# Mutating a minibinder against Kelch like family member 6

The target, tetrapod Kelch like family member 6 (possibly a single domain): MLMAGQRGIWTMGDMVEKSLEEPLAPPTDEPSQKTGDLVEILNEDKAKFDDTGLSLILQNGLETLRVENALTDVILCVDIQEFSCHRVVLAAASNYFRAMFCNDLKEKYEKRIIIKGVDAETMHTLLDYTYTSKALITKQNVQRVLEAANLFQVSC

The starting 85-residue minibinder: SEREAMEREYAQAMSLYKFALALYEALMKMFEAEIEEAEEGGGGDEEEDEEIEEYEEMLERMEEFLEEMQAEMQEMAEEMAKAQQ

Co-folded model of the target and the binder:
């Protein structure tokens, strides 16, 4: 199912030509709201601290670990390609992988998992989405991406 | 519990629906750009008409998928409402 040698990928290169998204901007001084928005006083002895930016920091850290092949514990084999990943990330993002990894002791320990029903290019796109919240969508891949997201029961 | 399983299933369906809706919106923007380019280039040749038809067919298939998902989620919501009675 890989149509890479055809016109679609390179002809659509302008649309695929770069997610140029920069790394996260450093925390900014702009909000004097840090004390007001992040801390809630509950009573004399308690306050609640809520930092909604932590989830993005954590997601970026997980992607860095994937790129460095650090702490990875599973290899997804799709056709002739292999994708080194983290079981906990896959299970958190996908009910398909949650069922595979959390409900059967024997499958927990298999390092290499053969995945069928999706091509390697589409798996790559979904893994990028899972780890970065970003997906490059083209006229040629949108239906396959949707079909694969449905197959893996992707959770947002 | 059975209620917790129903709630997880609904949340999962909602998450997929939102993802599919985002893909649909992306395809709509590509379609709009194709239409705008055709109008600027004089429009109406056979290759542009075929491209527009391809977009229309893809959008229609995605609309059908979204409608089916909405119907399934509505049924789930009704079942959860009955379980409270």
């Amino acid at each position: 199912m890989l149509m890479a040698g055809q016109r679609g990928i390179w002809t659509m290169g302008d649309m695929v030509e770069k997610s140029l998204e920069e790394p996260l901007a450093p925390p900014t001084d702009e909000p004097s709201q840090k004390t007001g928005d992040l801390v809630e006083i509950l009573n004399e002895d308690k306050a609640k601290f809520d930092d909604t930016g932590l989830s993005l920091i954590l997601q970026n850290g997980l992607e860095t670990l994937r790129v460095e092949n650090a702490l990875t514990d599973v290899i997804l084999c799709v056709d002739i390609q292999e994708f080194s990943c983290h079981r906990v990330v896959l299970a958190a993002a996908s009910n398909y992988f949650r069922a595979m990894f959390c409900n059967d002791l024997k499958e927990k320990y298999e390092k290499r998992i053969i995945i069928k029903g999706v091509d390697a290019e589409t798996m790559h796109t979904l893994l990028d989405y899972t780890y970065t919240s970003k997906a490059l969508i083209t006229k040629q891949n949108v239906q396959r991406v949707l079909e694969a997201a449905n197959l893996f029961q992707v959770s947002c | 519990s059975e209620r917790e399983a129903m709630e997880r299933e609904y949340a999962q369906a909602m998450s997929l629906y939102k993802f599919a809706l985002a893909l649909y919106e992306a395809l709509m923007k590509m379609f709009e750009a194709e239409i705008e380019e055709a109008e600027e280039g004089g429009g109406g040749d056979e290759e542009e008409d075929e491209e527009i038809e391809e977009y229309e067919e893809m959008l229609e298939r995605m609309e059908e998928f979204l409608e089916e998902m909405q119907a399934e989620m509505q049924e789930m919501a009704e079942e959860m409402a009955k379980a409270q009675q």

The site combined a hydrophobic patch (target Tyr129, Ile137, Val142, Val145, Leu146 and Ala149) with polar residues, including Asn95, Lys139 and Gln143. Binder helix 1 laid Leu16, Phe19 and Leu23 on the patch, while Glu51 and Glu54 of helix 2 formed salt bridges with target Lys139. All structures and outcomes here are model predictions, untested by experiment.

## 1. Q12N/F19M

For Q12N/F19M, the prediction was much weaker binding. Binder Gln12 had hydrogen-bonded to target Asn95, and Phe19 had rested against target Tyr129, Val145 and Ala149. The candidate could not be placed reliably; the shorter amide, the missing ring or both may have been responsible.

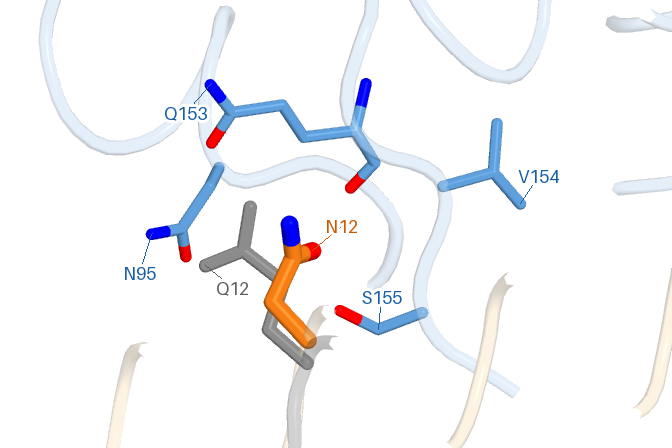
Q12N overlaid on the earlier pose, with the old side chain gray, the new orange, and target Asn95, Gln153, Val154 and Ser155 blue. Only one of the repeated predictions is pictured each time, with dashes for its possible hydrogen bonds; a bond that most other predictions lack is treated as absent in the text.

## 2. M58E/F65E

With M58E/F65E in place, predicted binding rose. On helix 2, Met58 had lain against target Lys139, whereas Glu58 met Val142 and hydrogen-bonded to Gln143. Binder Phe65 had covered target Leu146 and Asn150; Glu65 only grazed Gln143 and Leu146.

Glutamate plausibly suited the Gln143 amide, but the pose also shifted, separating binder Arg8 from the like-charged target Arg98. This candidate became the baseline.

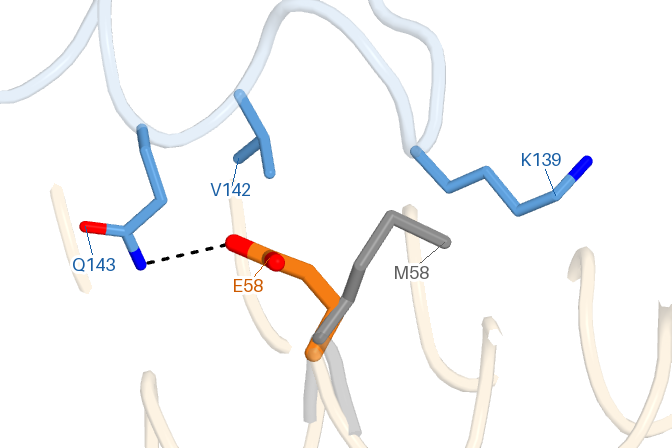
M58E beside target Lys139, Val142 and Gln143, with the old binder overlaid on the new pose.

## 3. A11K

Introduced into helix 1, A11K left computed affinity about the same. Neither side chain held a target contact, so the added charge apparently found no partner. The mutation was not kept.

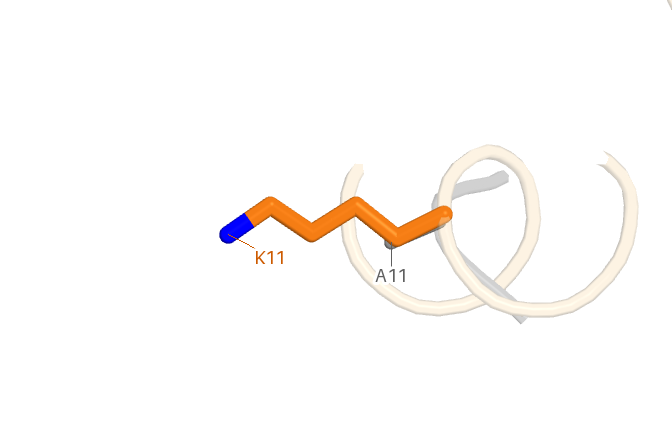
A11K, with no target residue close enough to draw.

## 4. E32F/A33S

Grafting E32F/A33S onto the baseline left its modelled grip essentially unchanged. Neither helix 1 position engaged the target steadily, before or after, and the pair was set aside.

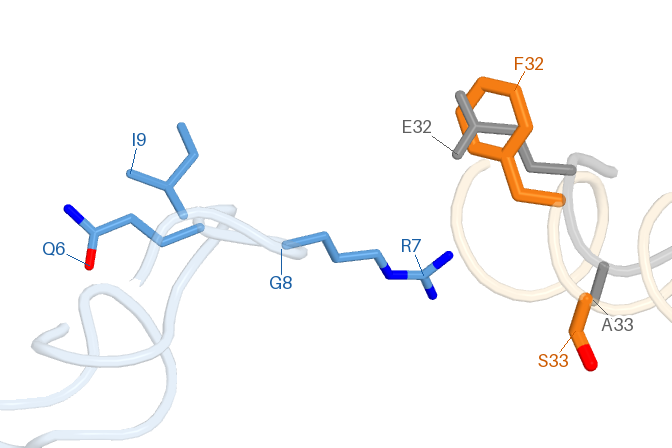
E32F/A33S with target Gln6, Arg7, Gly8 and Ile9.

## 5. A33L

The prediction for A33L was reduced binding. Like the alanine, leucine made no lasting target contact. The pose shifted, but the contacts did not explain the loss.

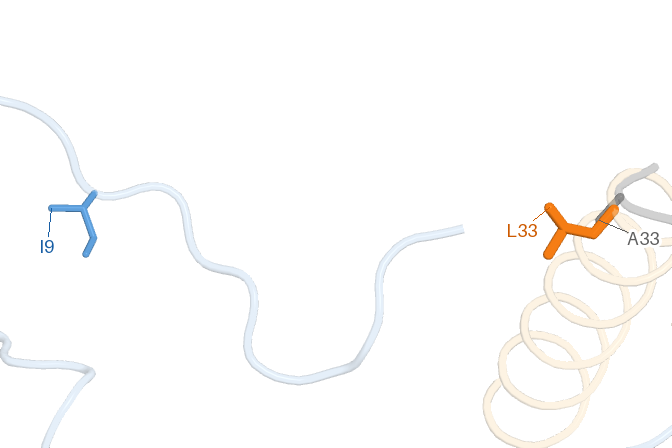
A33L with target Ile9.

## 6. E7K

With E7K in place, predicted binding stayed level. This helix 1 position lacked a steady target partner with either charge, and the baseline retained glutamate.

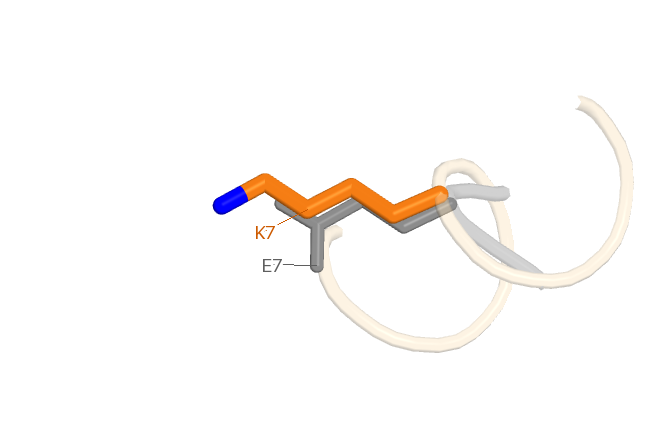
E7K, with the old binder overlaid on the new pose and no target residue within drawing range.

## 7. E32D/E54L/L59R

Introduced together, E32D/E54L/L59R severely compromised computed affinity, leaving no dependable pose. Of the three original residues, only Glu54 had steadily engaged the target. Leucine cannot replace its salt bridge to target Lys139, a likely cause, although the other mutations may have contributed.

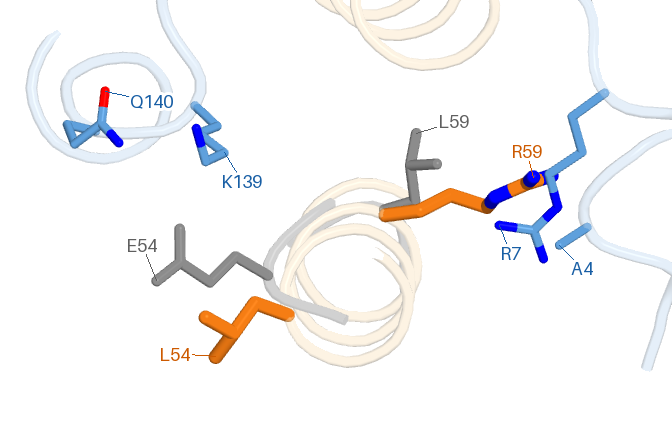
E54L/L59R overlaid on the earlier pose, with target Ala4, Arg7, Lys139 and Gln140.

## 8. A20M/E54Q

Grafting A20M/E54Q onto the baseline greatly loosened its modelled grip, and its placement became uncertain. Binder Ala20 had sat against target Leu146, where methionine may have been too bulky. Gln54 kept roughly glutamate's shape but lacked the charge that paired with target Lys139.

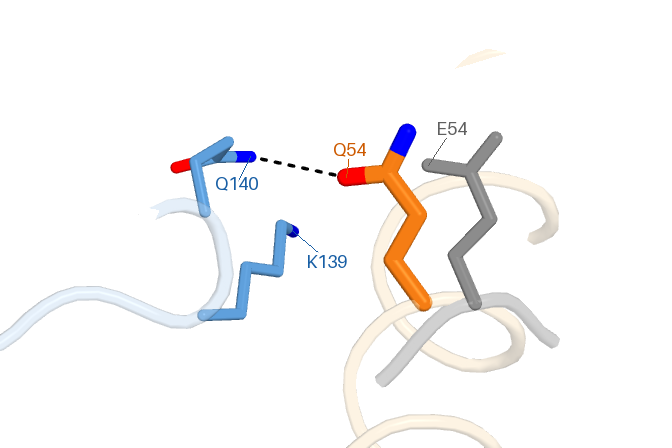
E54Q with target Lys139 and Gln140.

## 9. F19Y/M69Q

F19Y/M69Q was predicted to reduce binding sharply. Binder Phe19 had contacted target Tyr129, Val145 and Ala149, and binder Met69 had touched Leu146. No trustworthy pose emerged. Both mutations brought polar groups to the hydrophobic patch, where shedding their water would probably be costly.

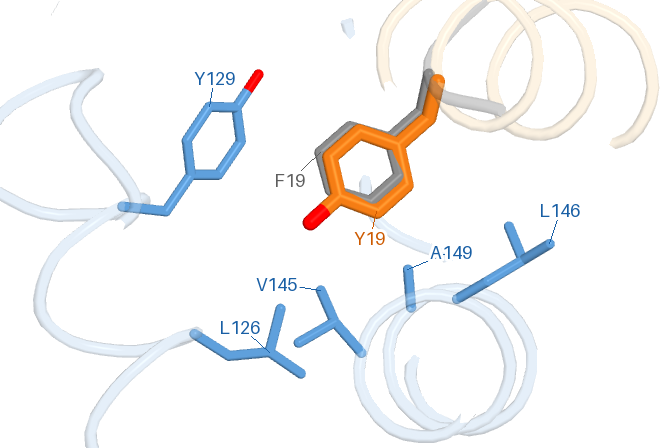
F19Y overlaid on the earlier pose, with target Leu126, Tyr129, Val145, Leu146 and Ala149.

## 10. A22R

With A22R in helix 1, predicted binding rose. Neither alanine nor arginine touched the target consistently, and as the pose shifted, binder Arg61 eased away from target Gln143. The contacts did not account for the gain. This candidate became the baseline.

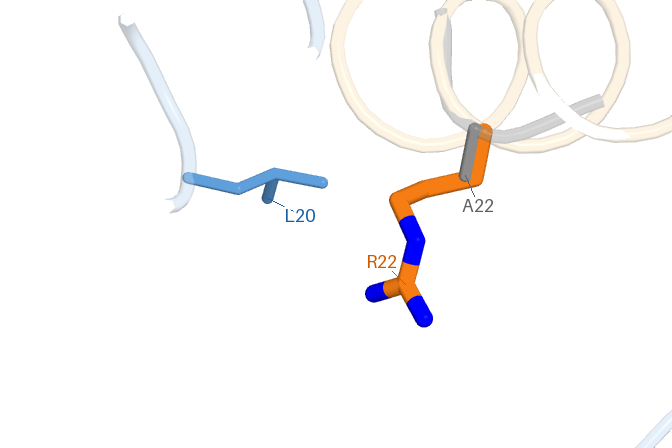
A22R near target Leu20, with the old binder overlaid on the new pose.

## 11. L21I/L27M

Introducing L21I/L27M cut computed affinity steeply, and no reliable complex resulted. On helix 1, Leu21 had met target Val16, while Leu27 had leaned on target Lys139 and Val142. Both replacements were hydrophobic too, suggesting that shape mattered at one or both positions.

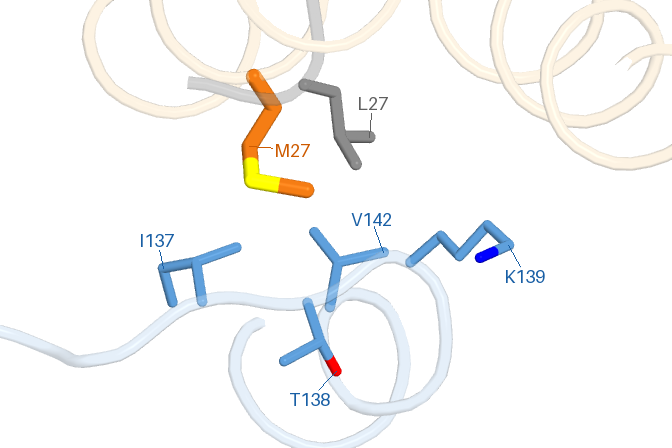
L27M overlaid on the earlier pose, with target Ile137, Thr138, Lys139 and Val142.

## 12. E56Q/M62V/L66I

Grafting E56Q/M62V/L66I onto the baseline loosened its predicted grip. Binder Met62 had covered target Val142 and Leu146, Leu66 had met target Met12, and Glu56 had brushed target Leu2. The candidate adopted a different pose without these contacts. Valine's short reach, or two β-branched residues unsettling helix 2, could have been the reason.

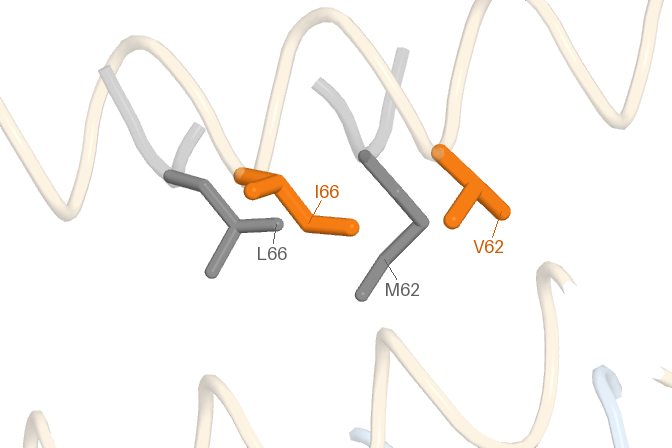
M62V/L66I, with the old binder overlaid on the new pose and no target residue near enough to show.

## 13. L23V

For L23V, the prediction was weaker binding. Leucine had reached target Ile137, Val142, Val145 and Leu146; the shorter valine missed Val145. As the pose shifted, binder Leu16 and Ala20 lost target Leu146, although Phe19 gained it. The patch seemed to favor leucine's longer reach.

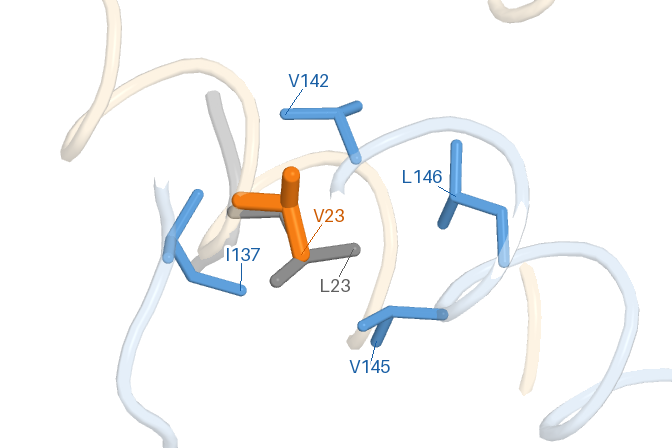
L23V with target Ile137, Val142, Val145 and Leu146.

## 14. R61K/M62L/Q70E

With R61K/M62L/Q70E in helix 2, predicted binding rose. Lys61 settled against target Gln143, which arginine had only skimmed, and binder Glu65 gained a hydrogen bond to the same residue. Leu62 kept target Val142 but released Leu146, and position 70 lost a faint contact with target Met15.

Closer engagement of Gln143 may have helped, though no mutation was tested alone. All three entered the baseline.

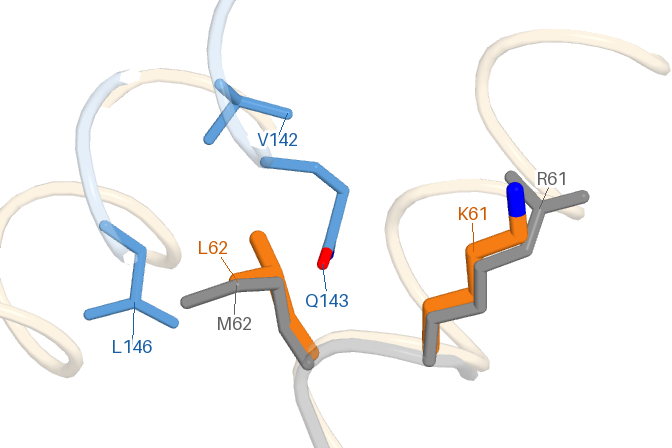
R61K/M62L with target Val142, Gln143 and Leu146.

## 15. M30Q/E65Y

Introduced into the binder, M30Q/E65Y roughly conserved computed affinity. Gln30 hydrogen-bonded to the backbone of target Ile137, a residue methionine had merely grazed. Tyr65 gave up the hydrogen bond to target Gln143 and lay against Leu146, which binder Leu16, Ala20 and Met69 no longer contacted. Gains and losses may have cancelled, and the baseline stood.

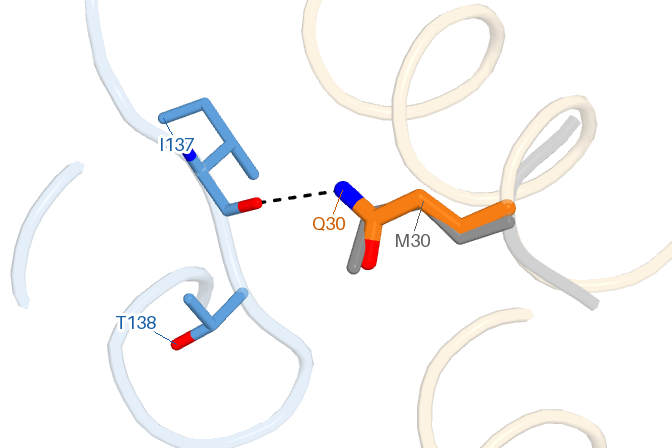
M30Q with target Ile137 and Thr138.

## What the target wanted

The best design carried A22R/M58E/R61K/M62L/F65E/Q70E. It had a confidently modelled interface and was predicted to bind far better than the start.

Its sequence: SEREAMEREYAQAMSLYKFALRLYEALMKMFEAEIEEAEEGGGGDEEEDEEIEEYEEELEKLEEELEEMEAEMQEMAEEMAKAQQ

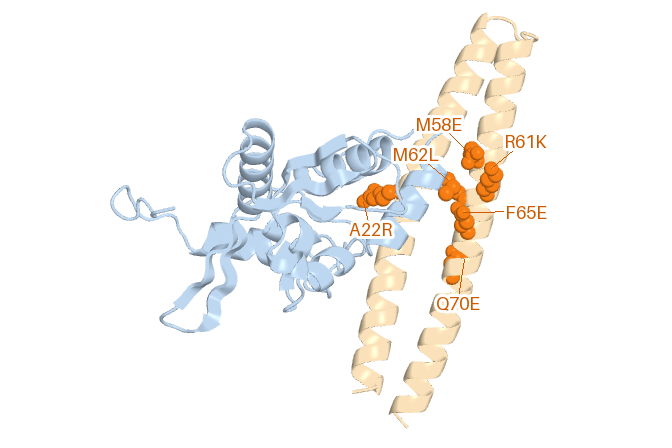
The whole final complex, with the target pale blue, the binder pale orange and the mutated side chains as orange spheres.

On the target's hydrophobic patch, the predictions favored nonpolar binder residues: aromatic Phe19, small Ala20, and the longer Leu16, Leu23, Leu62 and Met69. Only Leu23 was probed alone, so the other preferences were less certain.

Around target Lys139, they favored acidic binder Glu51 and Glu54, with Leu27, Tyr55 and Glu58 nestled against the lysine. Polar partners completed the interface: binder Gln12 for target Asn95, and binder Lys61 and Glu65 for target Gln143, though Tyr65 was tolerated alongside Gln30. Binder Arg22 was favored and Leu33 disfavored, neither through any steady contact.

The predictions argued against shortening binder Leu23. More tentatively, from combined mutations, they discouraged neutralizing Glu54, replacing Phe19, reshaping Leu21 or Leu27, shrinking residue 62 to valine, and putting polar groups on the hydrophobic patch.